# Side-chain changes in a minibinder against a Streptomyces DUF1330 protein

The target was a DUF1330 domain-containing protein from Streptomyces sp. WAC05374.

Target sequence: MVVTTSLRTSMGETYPSSGVPDDHACSAAYDAWRRPRGGPYGLISDQPSRFMKDLGMSAYVVIDLDVGNPAGFQEYVEAVTPLIEKAGARNLVVDDDCLVLEGDWRPAALVIHEFAGKEAALAFWDAPEYQPLKALRRKHSTVRVVVAEPR

Starting binder sequence: MSESEISAAYFRFAYRKYRRKSKLLRRALKRNKGRGNRAERRARRIFFAFFRAKFELSDAINRRRQ

The two are predicted to dock like this:
């Protein structure tokens, strides 16, 4: 007996019954989403950032970003987001149209990421796997970057 | 709706947006070649829409991990 099924979501859409997405380009993102956090494959460590959040230690990486070459910078965005995910950071702001209220600072775009403290932000900044991406970013953009902690 | 179903819906929406913005960006970058300042400004606006969509997708992945 051959049974062919389509899975439906609560929103009326169908997923492939095999659990593999229809589009080859989406399988990596889907695989990352569906893996249990801290499960049996366990090399993604979320324990330090969760522990630091419990202690109330946040820091904000604030970036004035001027993209010179969008095509080249797209490569950076694709490559760096898994590292930022792994660091437990989250993006709070991407604003390429800031309203300037006073002074002569005029950011081309403003980007803000939240990390679990300045130490976490520095660990990311200095990580060996980030260094080639830092170079790629510098090739296609100009930035001014600070890290600030909330009170 | 369950928390698992909400998480799946959020991921699906973020993923579809990311794919759409990626496709638009590819087109905009092709059109920008040799087309002057209006095409460049449009490509930059689409690039930042892509940038935001990529991090929204990252957020959806990270919410499952929390």
């Amino acid at each position: 007996m051959v049974v062919t099924t389509s899975l439906r979501t609560s929103m009326g859409e169908t997923y492939p019954s095999s659990g593999v997405p229809d589009d080859h380009a989406c399988s990596a993102a889907y695989d990352a989403w569906r893996r249990p956090r801290g499960g049996p494959y366990g090399l993604i460590s979320d324990q330090p950032s969760r522990f630091m959040k419990d202690l109330g230690m946040s820091a904000y990486v604030v970036i004035d970003l001027d993209v010179g070459n969008p095509a080249g910078f797209q490569e950076y965005v694709e490559a760096v987001t898994p590292l930022i995910e792994k660091a437990g950071a989250r993006n709070l702001v991407v604003d390429d149209d800031c309203l300037v209220l006073e002074g002569d600072w005029r950011p081309a775009a403003l980007v803000i990421h939240e990390f679990a403290g300045k130490e976490a932000a520095l660990a990311f900044w200095d990580a060996p796997e980030y260094q080639p991406l830092k170079a790629l970013r510098r090739k296609h953009s100009t930035v001014r970057v600070v890290v600030a902690e909330p009170r | 709706m369950s928390e698992s179903e909400i998480s799946a819906a959020y991921f699906r929406f973020a993923y579809r947006k990311y794919r759409r913005k990626s496709k638009l960006l590819r087109r905009a970058l092709k059109r920008n070649k040799g087309r002057g300042n209006r095409a460049e400004r449009r490509a930059r606006r689409i690039f930042f829409a892509f940038f935001r969509a990529k991090f929204e997708l990252s957020d959806a992945i990270n919410r499952r991990r929390q």

All structures and effects on binding were computed, not measured, with each outcome reflecting how a structure prediction model scored the interface.

## The aromatic face of the second helix

The first variant made F50→L and F51→L in the binder's second helix. F50 had rested on target Q74, V77 and E78, and F51 on target F73, V77, V94 and V111. The pair was inferior to the starting design by the score. The binder shifted, L50 only grazed Q74, and L51 kept just V77 and V94. Leucine probably covered this broad surface less well than the rings.

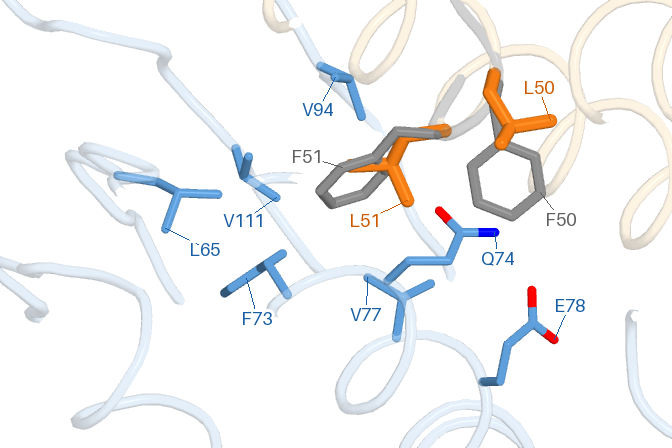
F50→L and F51→L near target F73, Q74, V77 and V94, with old side chains gray, new ones orange and target residues blue. The close-ups each come from a single predicted structure, whose polar contacts are dashed; the text counts only contacts that most of the models share.

R19→F altered a first-helix position without lasting target contact, while F47→D replaced a ring lying against target V67, P70, F73 and Q74. The calculation strongly disfavored this variant and found no reliable binding arrangement. The likelier cause was the aspartate, whose charge would be costly to bury on a largely nonpolar patch.

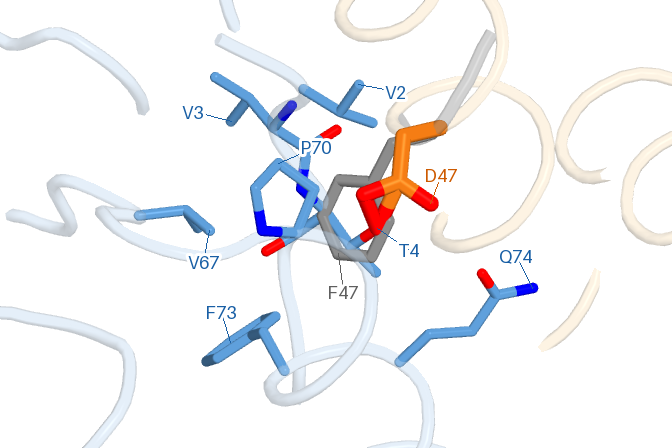
F47→D with target V67, P70, F73 and Q74.

L29→F, at a first-helix residue touching target A71, was paired with F51→L, at the ring beside target F73 and V111. Together they were predicted to be harmful. F29 additionally reached target P70 and Q74, but L51 again lost F73 and V111, and binder Y18 left target E78. Extra contact at the edge apparently did not offset these losses.

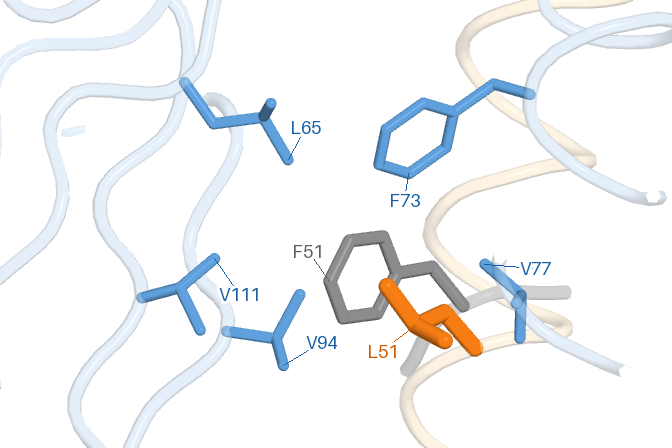
F51→L among target F73, V77, V94 and V111.

## Polar contacts around the target helix

E5→K changed a binder residue with no regular partner, and S58→E replaced a serine hydrogen-bonded to target E85. By the score, the result was far inferior. Neither new residue held a contact, and the binder moved. Repulsion between binder E58 and target E85 was a plausible cause, though the changes were not tested separately.

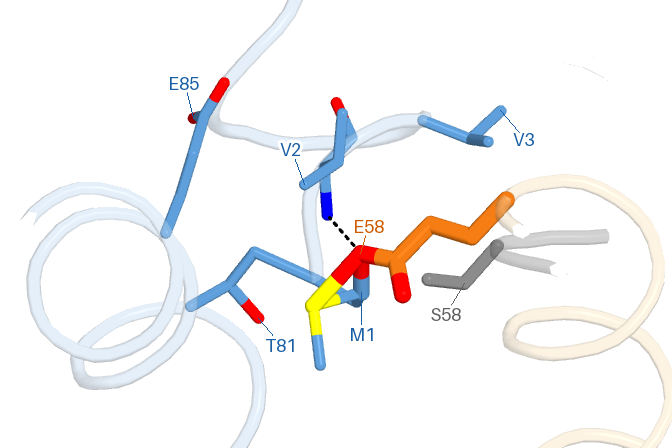
S58→E near target T81 and E85.

Y18→L, R19→E and S22→I all lay in the binder's first helix. Y18 had hydrogen-bonded to target E78, S22 had brushed it, and R19 had no steady partner. The combination was predicted to be very harmful, and the complex could not be modelled with confidence. Removing hydroxyls and adding negative charge may have suited this acidic neighborhood poorly.

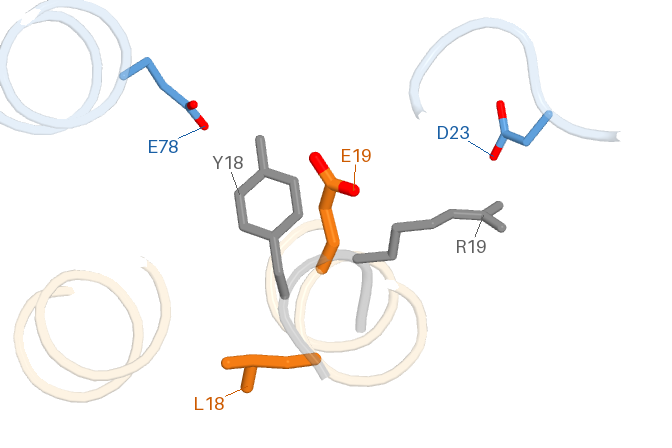
Y18→L and R19→E with target D23 and E78, the variant overlaid on the earlier design's pose.

Y18→L next came with R44→F and N62→I. Binder Y18 had bonded to target E78, R44 had bonded to the backbone of target V67 and G68 while touching P70, and N62 had skimmed target E85 and A89. This variant was heavily disfavored by the calculation, with no dependable pose. Phenylalanine cannot supply arginine's hydrogen bonds, which offered one possible explanation.

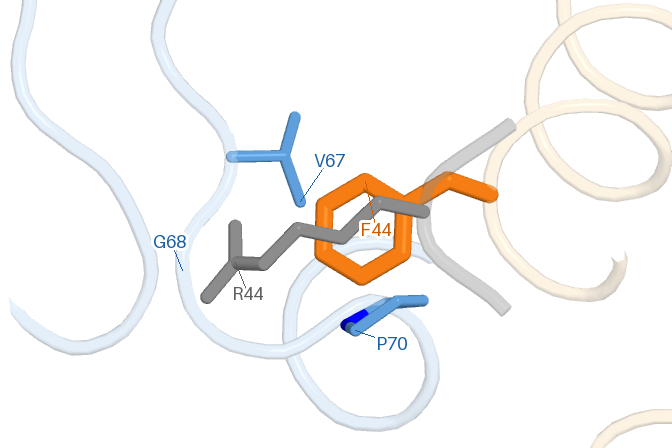
R44→F beside target V67, G68 and P70.

F47→I and K54→A shortened two second-helix side chains. F47 had covered target V67, P70, F73 and Q74, while K54 had lain along target V77 and T81 and formed a salt bridge with E78. The variant proved far inferior by the score. I47 retained only F73 and Q74, and A54 hardly reached the target. Lost nonpolar cover and lost charge pairing could both have contributed.

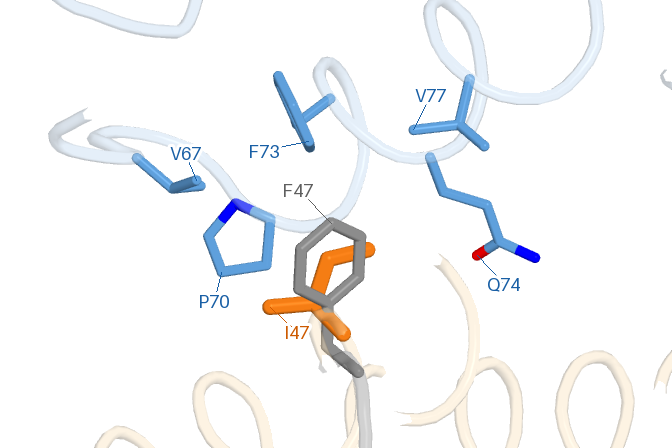
F47→I near target V67, P70, F73, Q74 and V77.

R16→A removed a binder side chain without a stable contact, and F55→A removed a ring nestled against target T81, I84, N91 and H113. The calculation disfavored the pair. A55 touched only N91, suggesting that a methyl group left this site between helix and strands underfilled.

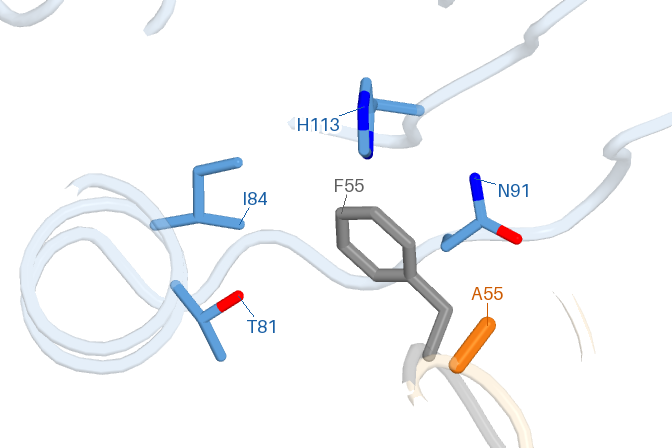
F55→A with target T81, I84, N91 and H113.

L25→N and F50→Y added polar groups where binder L25 had touched target Q74 and binder F50 had spanned Q74, V77 and E78. The predicted effect was harmful, so the starting design remained the best design so far. N25 hydrogen-bonded to Q74 and Y50 to E78, but binder F51 lost target V111. The new bonds may not have repaid the cost of stripping water from their partners.

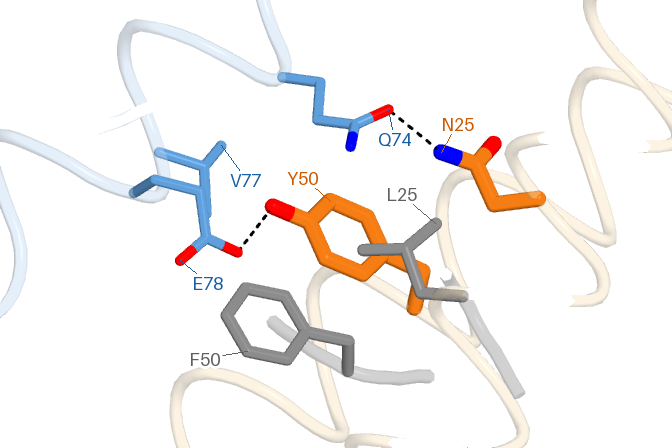
L25→N and F50→Y beside target Q74, V77 and E78.

## The target's strands and neighboring loop

F48→W, A49→K and D59→N were made together in the second helix. F48 had sat on target V94, D96 and A109, whereas A49 and D59 had no persistent contacts. This variant was superior by the score and became the best design so far, carrying all three changes forward. W48 kept the old partners and added target L65 and V67. N59 hydrogen-bonded to target N91, including its backbone, while K49 stayed free. A wider ring and an amide able to both donate and accept hydrogen bonds were plausible contributors, but neither was isolated.

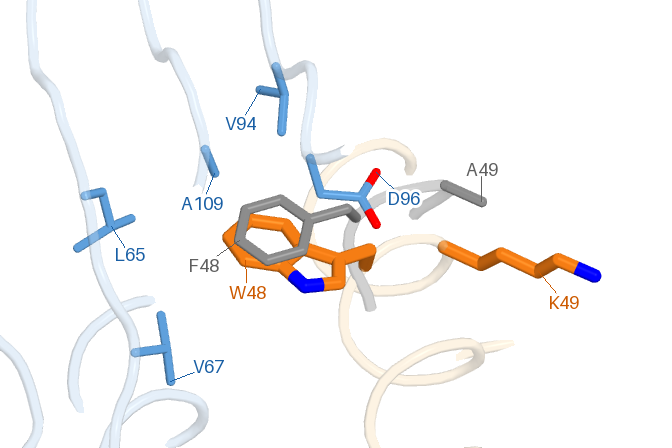
F48→W and A49→K with target L65, V67, V94, D96 and A109.

On this new background, S58→Q and N62→M lengthened two binder residues. S58 had bonded to target E85, and N62 now touched E85 and bonded to the backbone of target A89. The variant was disfavored by the calculation. Q58 bonded to target N91 and the T81 backbone, and M62 touched target E85 and G88. However, binder F51 lost target L65 and binder F55 lost T81, so the added bulk may have disturbed neighboring rings.

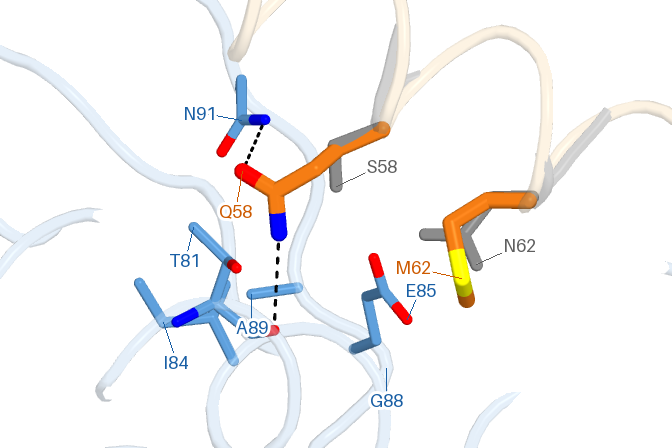
S58→Q and N62→M near target T81, E85, G88, A89 and N91, with the old binder overlaid on the new pose.

F55→Y and N59→K both altered binder residues bonded to target N91, with F55 also touching target T81 and H113. They were predicted to be severely harmful, and no trustworthy pose emerged. The tyrosine hydroxyl may have lacked room, or lysine may have failed to replace the amide's bonds.

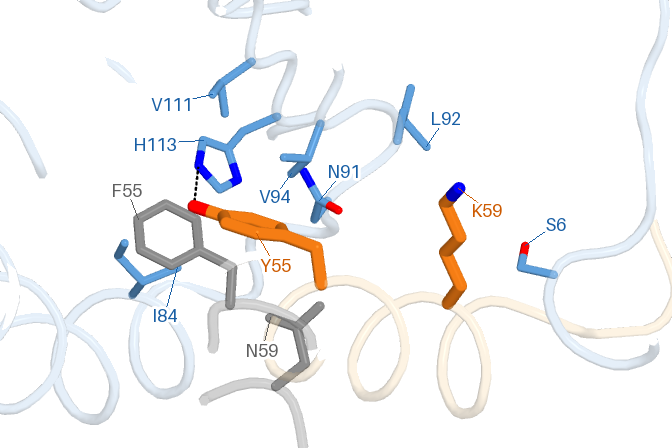
F55→Y and N59→K near target I84, N91, V94 and H113.

## Where the two binder helices meet the target

Y18→F, F50→W and F51→L changed three binder rings. Y18 had bonded to target E78, F50 had covered target Q74, V77 and E78, and F51 had touched target L65, F73, V77 and V94. The set was predicted to be harmless but brought no gain, and was not kept. F18 moved to target A25 and C26, W50 preserved its predecessor's contacts, and L51 kept V77 and V94. Other contacts may have compensated for the smaller leucine, and Y18's hydrogen bond appeared dispensable in this setting.

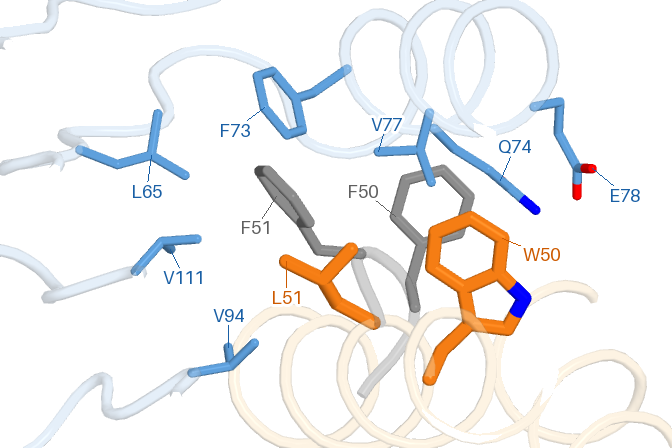
F50→W and F51→L with target L65, F73, Q74, V77, E78 and V94.

M1→I, E5→D and F13→W changed the binder's N-terminal region, at residues with no sustained target contact. The score was essentially unchanged, and the best design so far stood. The replacements also stayed clear of the target, which probably explained the tolerance.

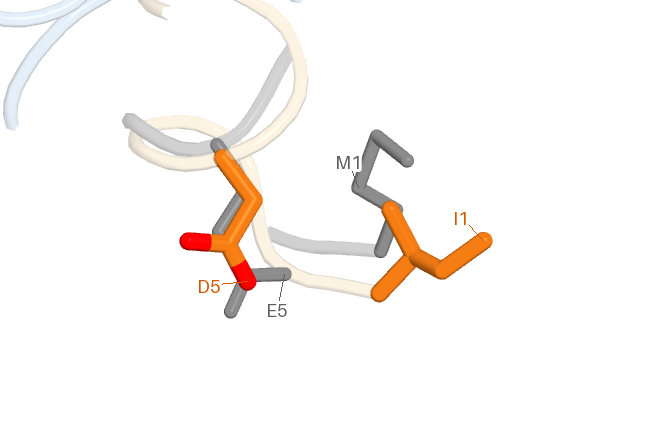
M1→I and E5→D, with the old binder overlaid on the new pose and no target residue close enough to draw.

Y15→R changed a first-helix residue that by now had no steady partner, and N62→I replaced the asparagine touching target E85 and bonded to the A89 backbone. The calculation favored this pair, and both changes entered the best design so far. I62 lay against target E85 and G88, binder R65 gained a bond to the E85 backbone, and R15 made no lasting contact. Isoleucine may have fitted this edge well, but methionine had made the same contacts in a disfavored variant, and N62→I had itself appeared in another. An indirect benefit from R15 remained possible.

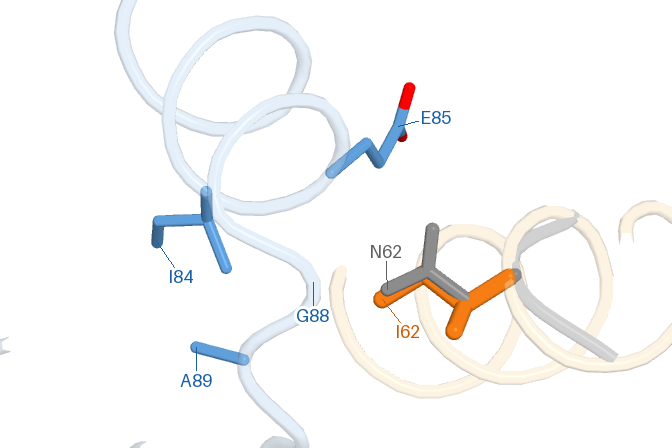
N62→I beside target I84, E85, G88 and A89.

## Contacts along the second helix

R19→E, S22→I and K54→N were then applied to that design. Binder R19 had no regular partner, S22 grazed target Q74 and E78, and K54 lay on target V77 and T81 while pairing with E78. The variant was markedly inferior by the score. E19 and I22 held no contacts, N54 bonded only to T81, and binder Y18 left E78. Binder R26 formed a substitute salt bridge to E78, which apparently could not make up for the losses.

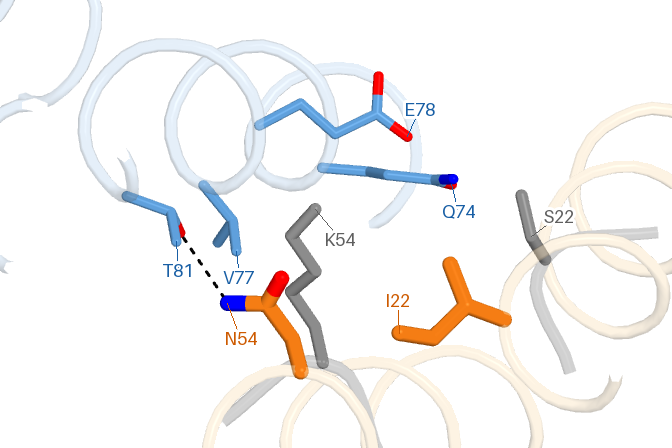
S22→I and K54→N near target Q74, V77, E78 and T81.

R44→K, F55→A and S58→Q spanned the second helix. R44 had bonded to the backbone of target V67 and G68, F55 had touched target T81, I84, N91, V94 and H113, and S58 had bonded to target E85. The prediction was that they were harmful. K44 lost its hold, suggesting that charge alone could not replace arginine's reach and geometry. A55 kept only N91, while Q58 reached into the vacated area, touching I84 and bonding to H113 and the target's A89 backbone.

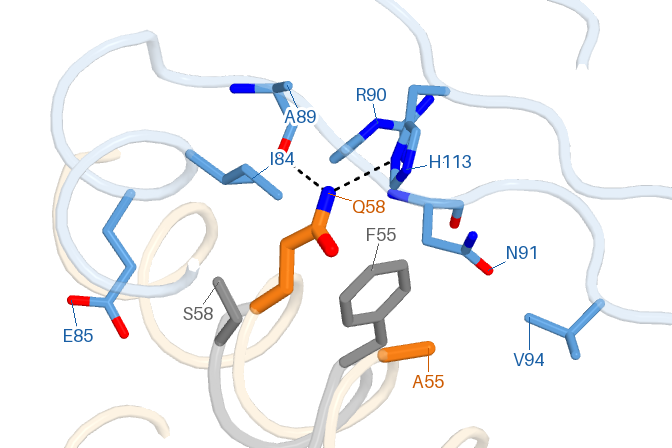
F55→A and S58→Q with target I84, E85, A89, N91, V94 and H113.

F55→W enlarged the binder ring beside target I84, N91 and V94, S58→N replaced the serine bonded to target E85, and Q66→Y changed the free C-terminal residue. The calculation disfavored the combination. W55 lost V94, N58 touched E85 without bonding, and Y66 found no partner. Binder N59 also lost its bond to the N91 side chain, perhaps because the larger residues displaced the helix.

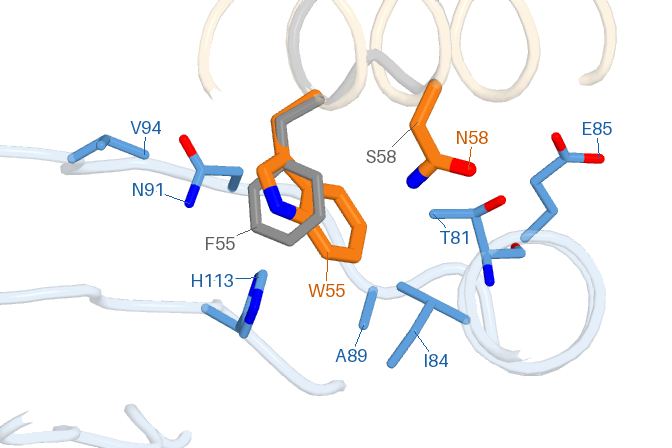
F55→W and S58→N near target T81, I84, E85, N91 and H113, with the old binder overlaid on the new pose.

R44→F and K54→N replaced the binder arginine bonded to the backbone of target V67 and G68 and the lysine paired with target E78. This was predicted to be highly harmful, leaving no credible pose. Losing polar anchors at separate points along the helix was a likely reason.

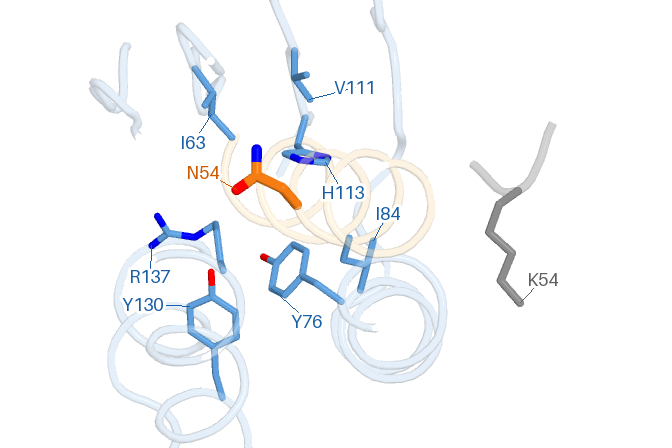
K54→N near target Y76, I84, V111 and H113, the variant overlaid on the earlier design's pose.

## What the target wanted from a binder

The best design overall carried Y15→R, F48→W, A49→K, D59→N and N62→I. It was superior to the start by the score, and its interface was predicted with confidence.

Final binder sequence: MSESEISAAYFRFARRKYRRKSKLLRRALKRNKGRGNRAERRARRIFWKFFRAKFELSNAIIRRRQ

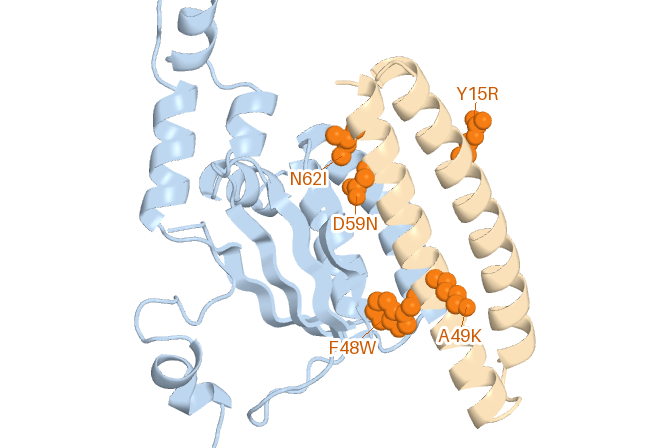
The final complex, with the target pale blue, the binder pale orange and side chains that differ from the start as orange spheres.

The predictions favored a binder helix presenting aromatic side chains to the target's nonpolar surface. Binder F47 covered target V67, P70 and F73, W48 spread across the strands from L65 to A109, and F50 and F51 flanked target V77. Binder position 55 seemed to want phenylalanine near target I84, N91 and H113, since variants with alanine, tyrosine or tryptophan all fared worse.

Around these rings, the favored design placed binder R44 against the target's V67 and G68 backbone, R52 against D96, and K54 against E78. It kept a small hydroxyl at binder position 58 for target E85, an amide at 59 for N91, and isoleucine at 62 beside G88.

The calculations argued against acids on the nonpolar patch or facing target glutamates, against replacing binder R44 or K54, and against enlarging S58. Shrinking the rings was usually disfavored, although L51 was tolerated alongside F18 and W50. New hydrogen bonds did not reliably help when existing packing was lost. Because every variant combined changes, these preferences remained inferences about predicted binding.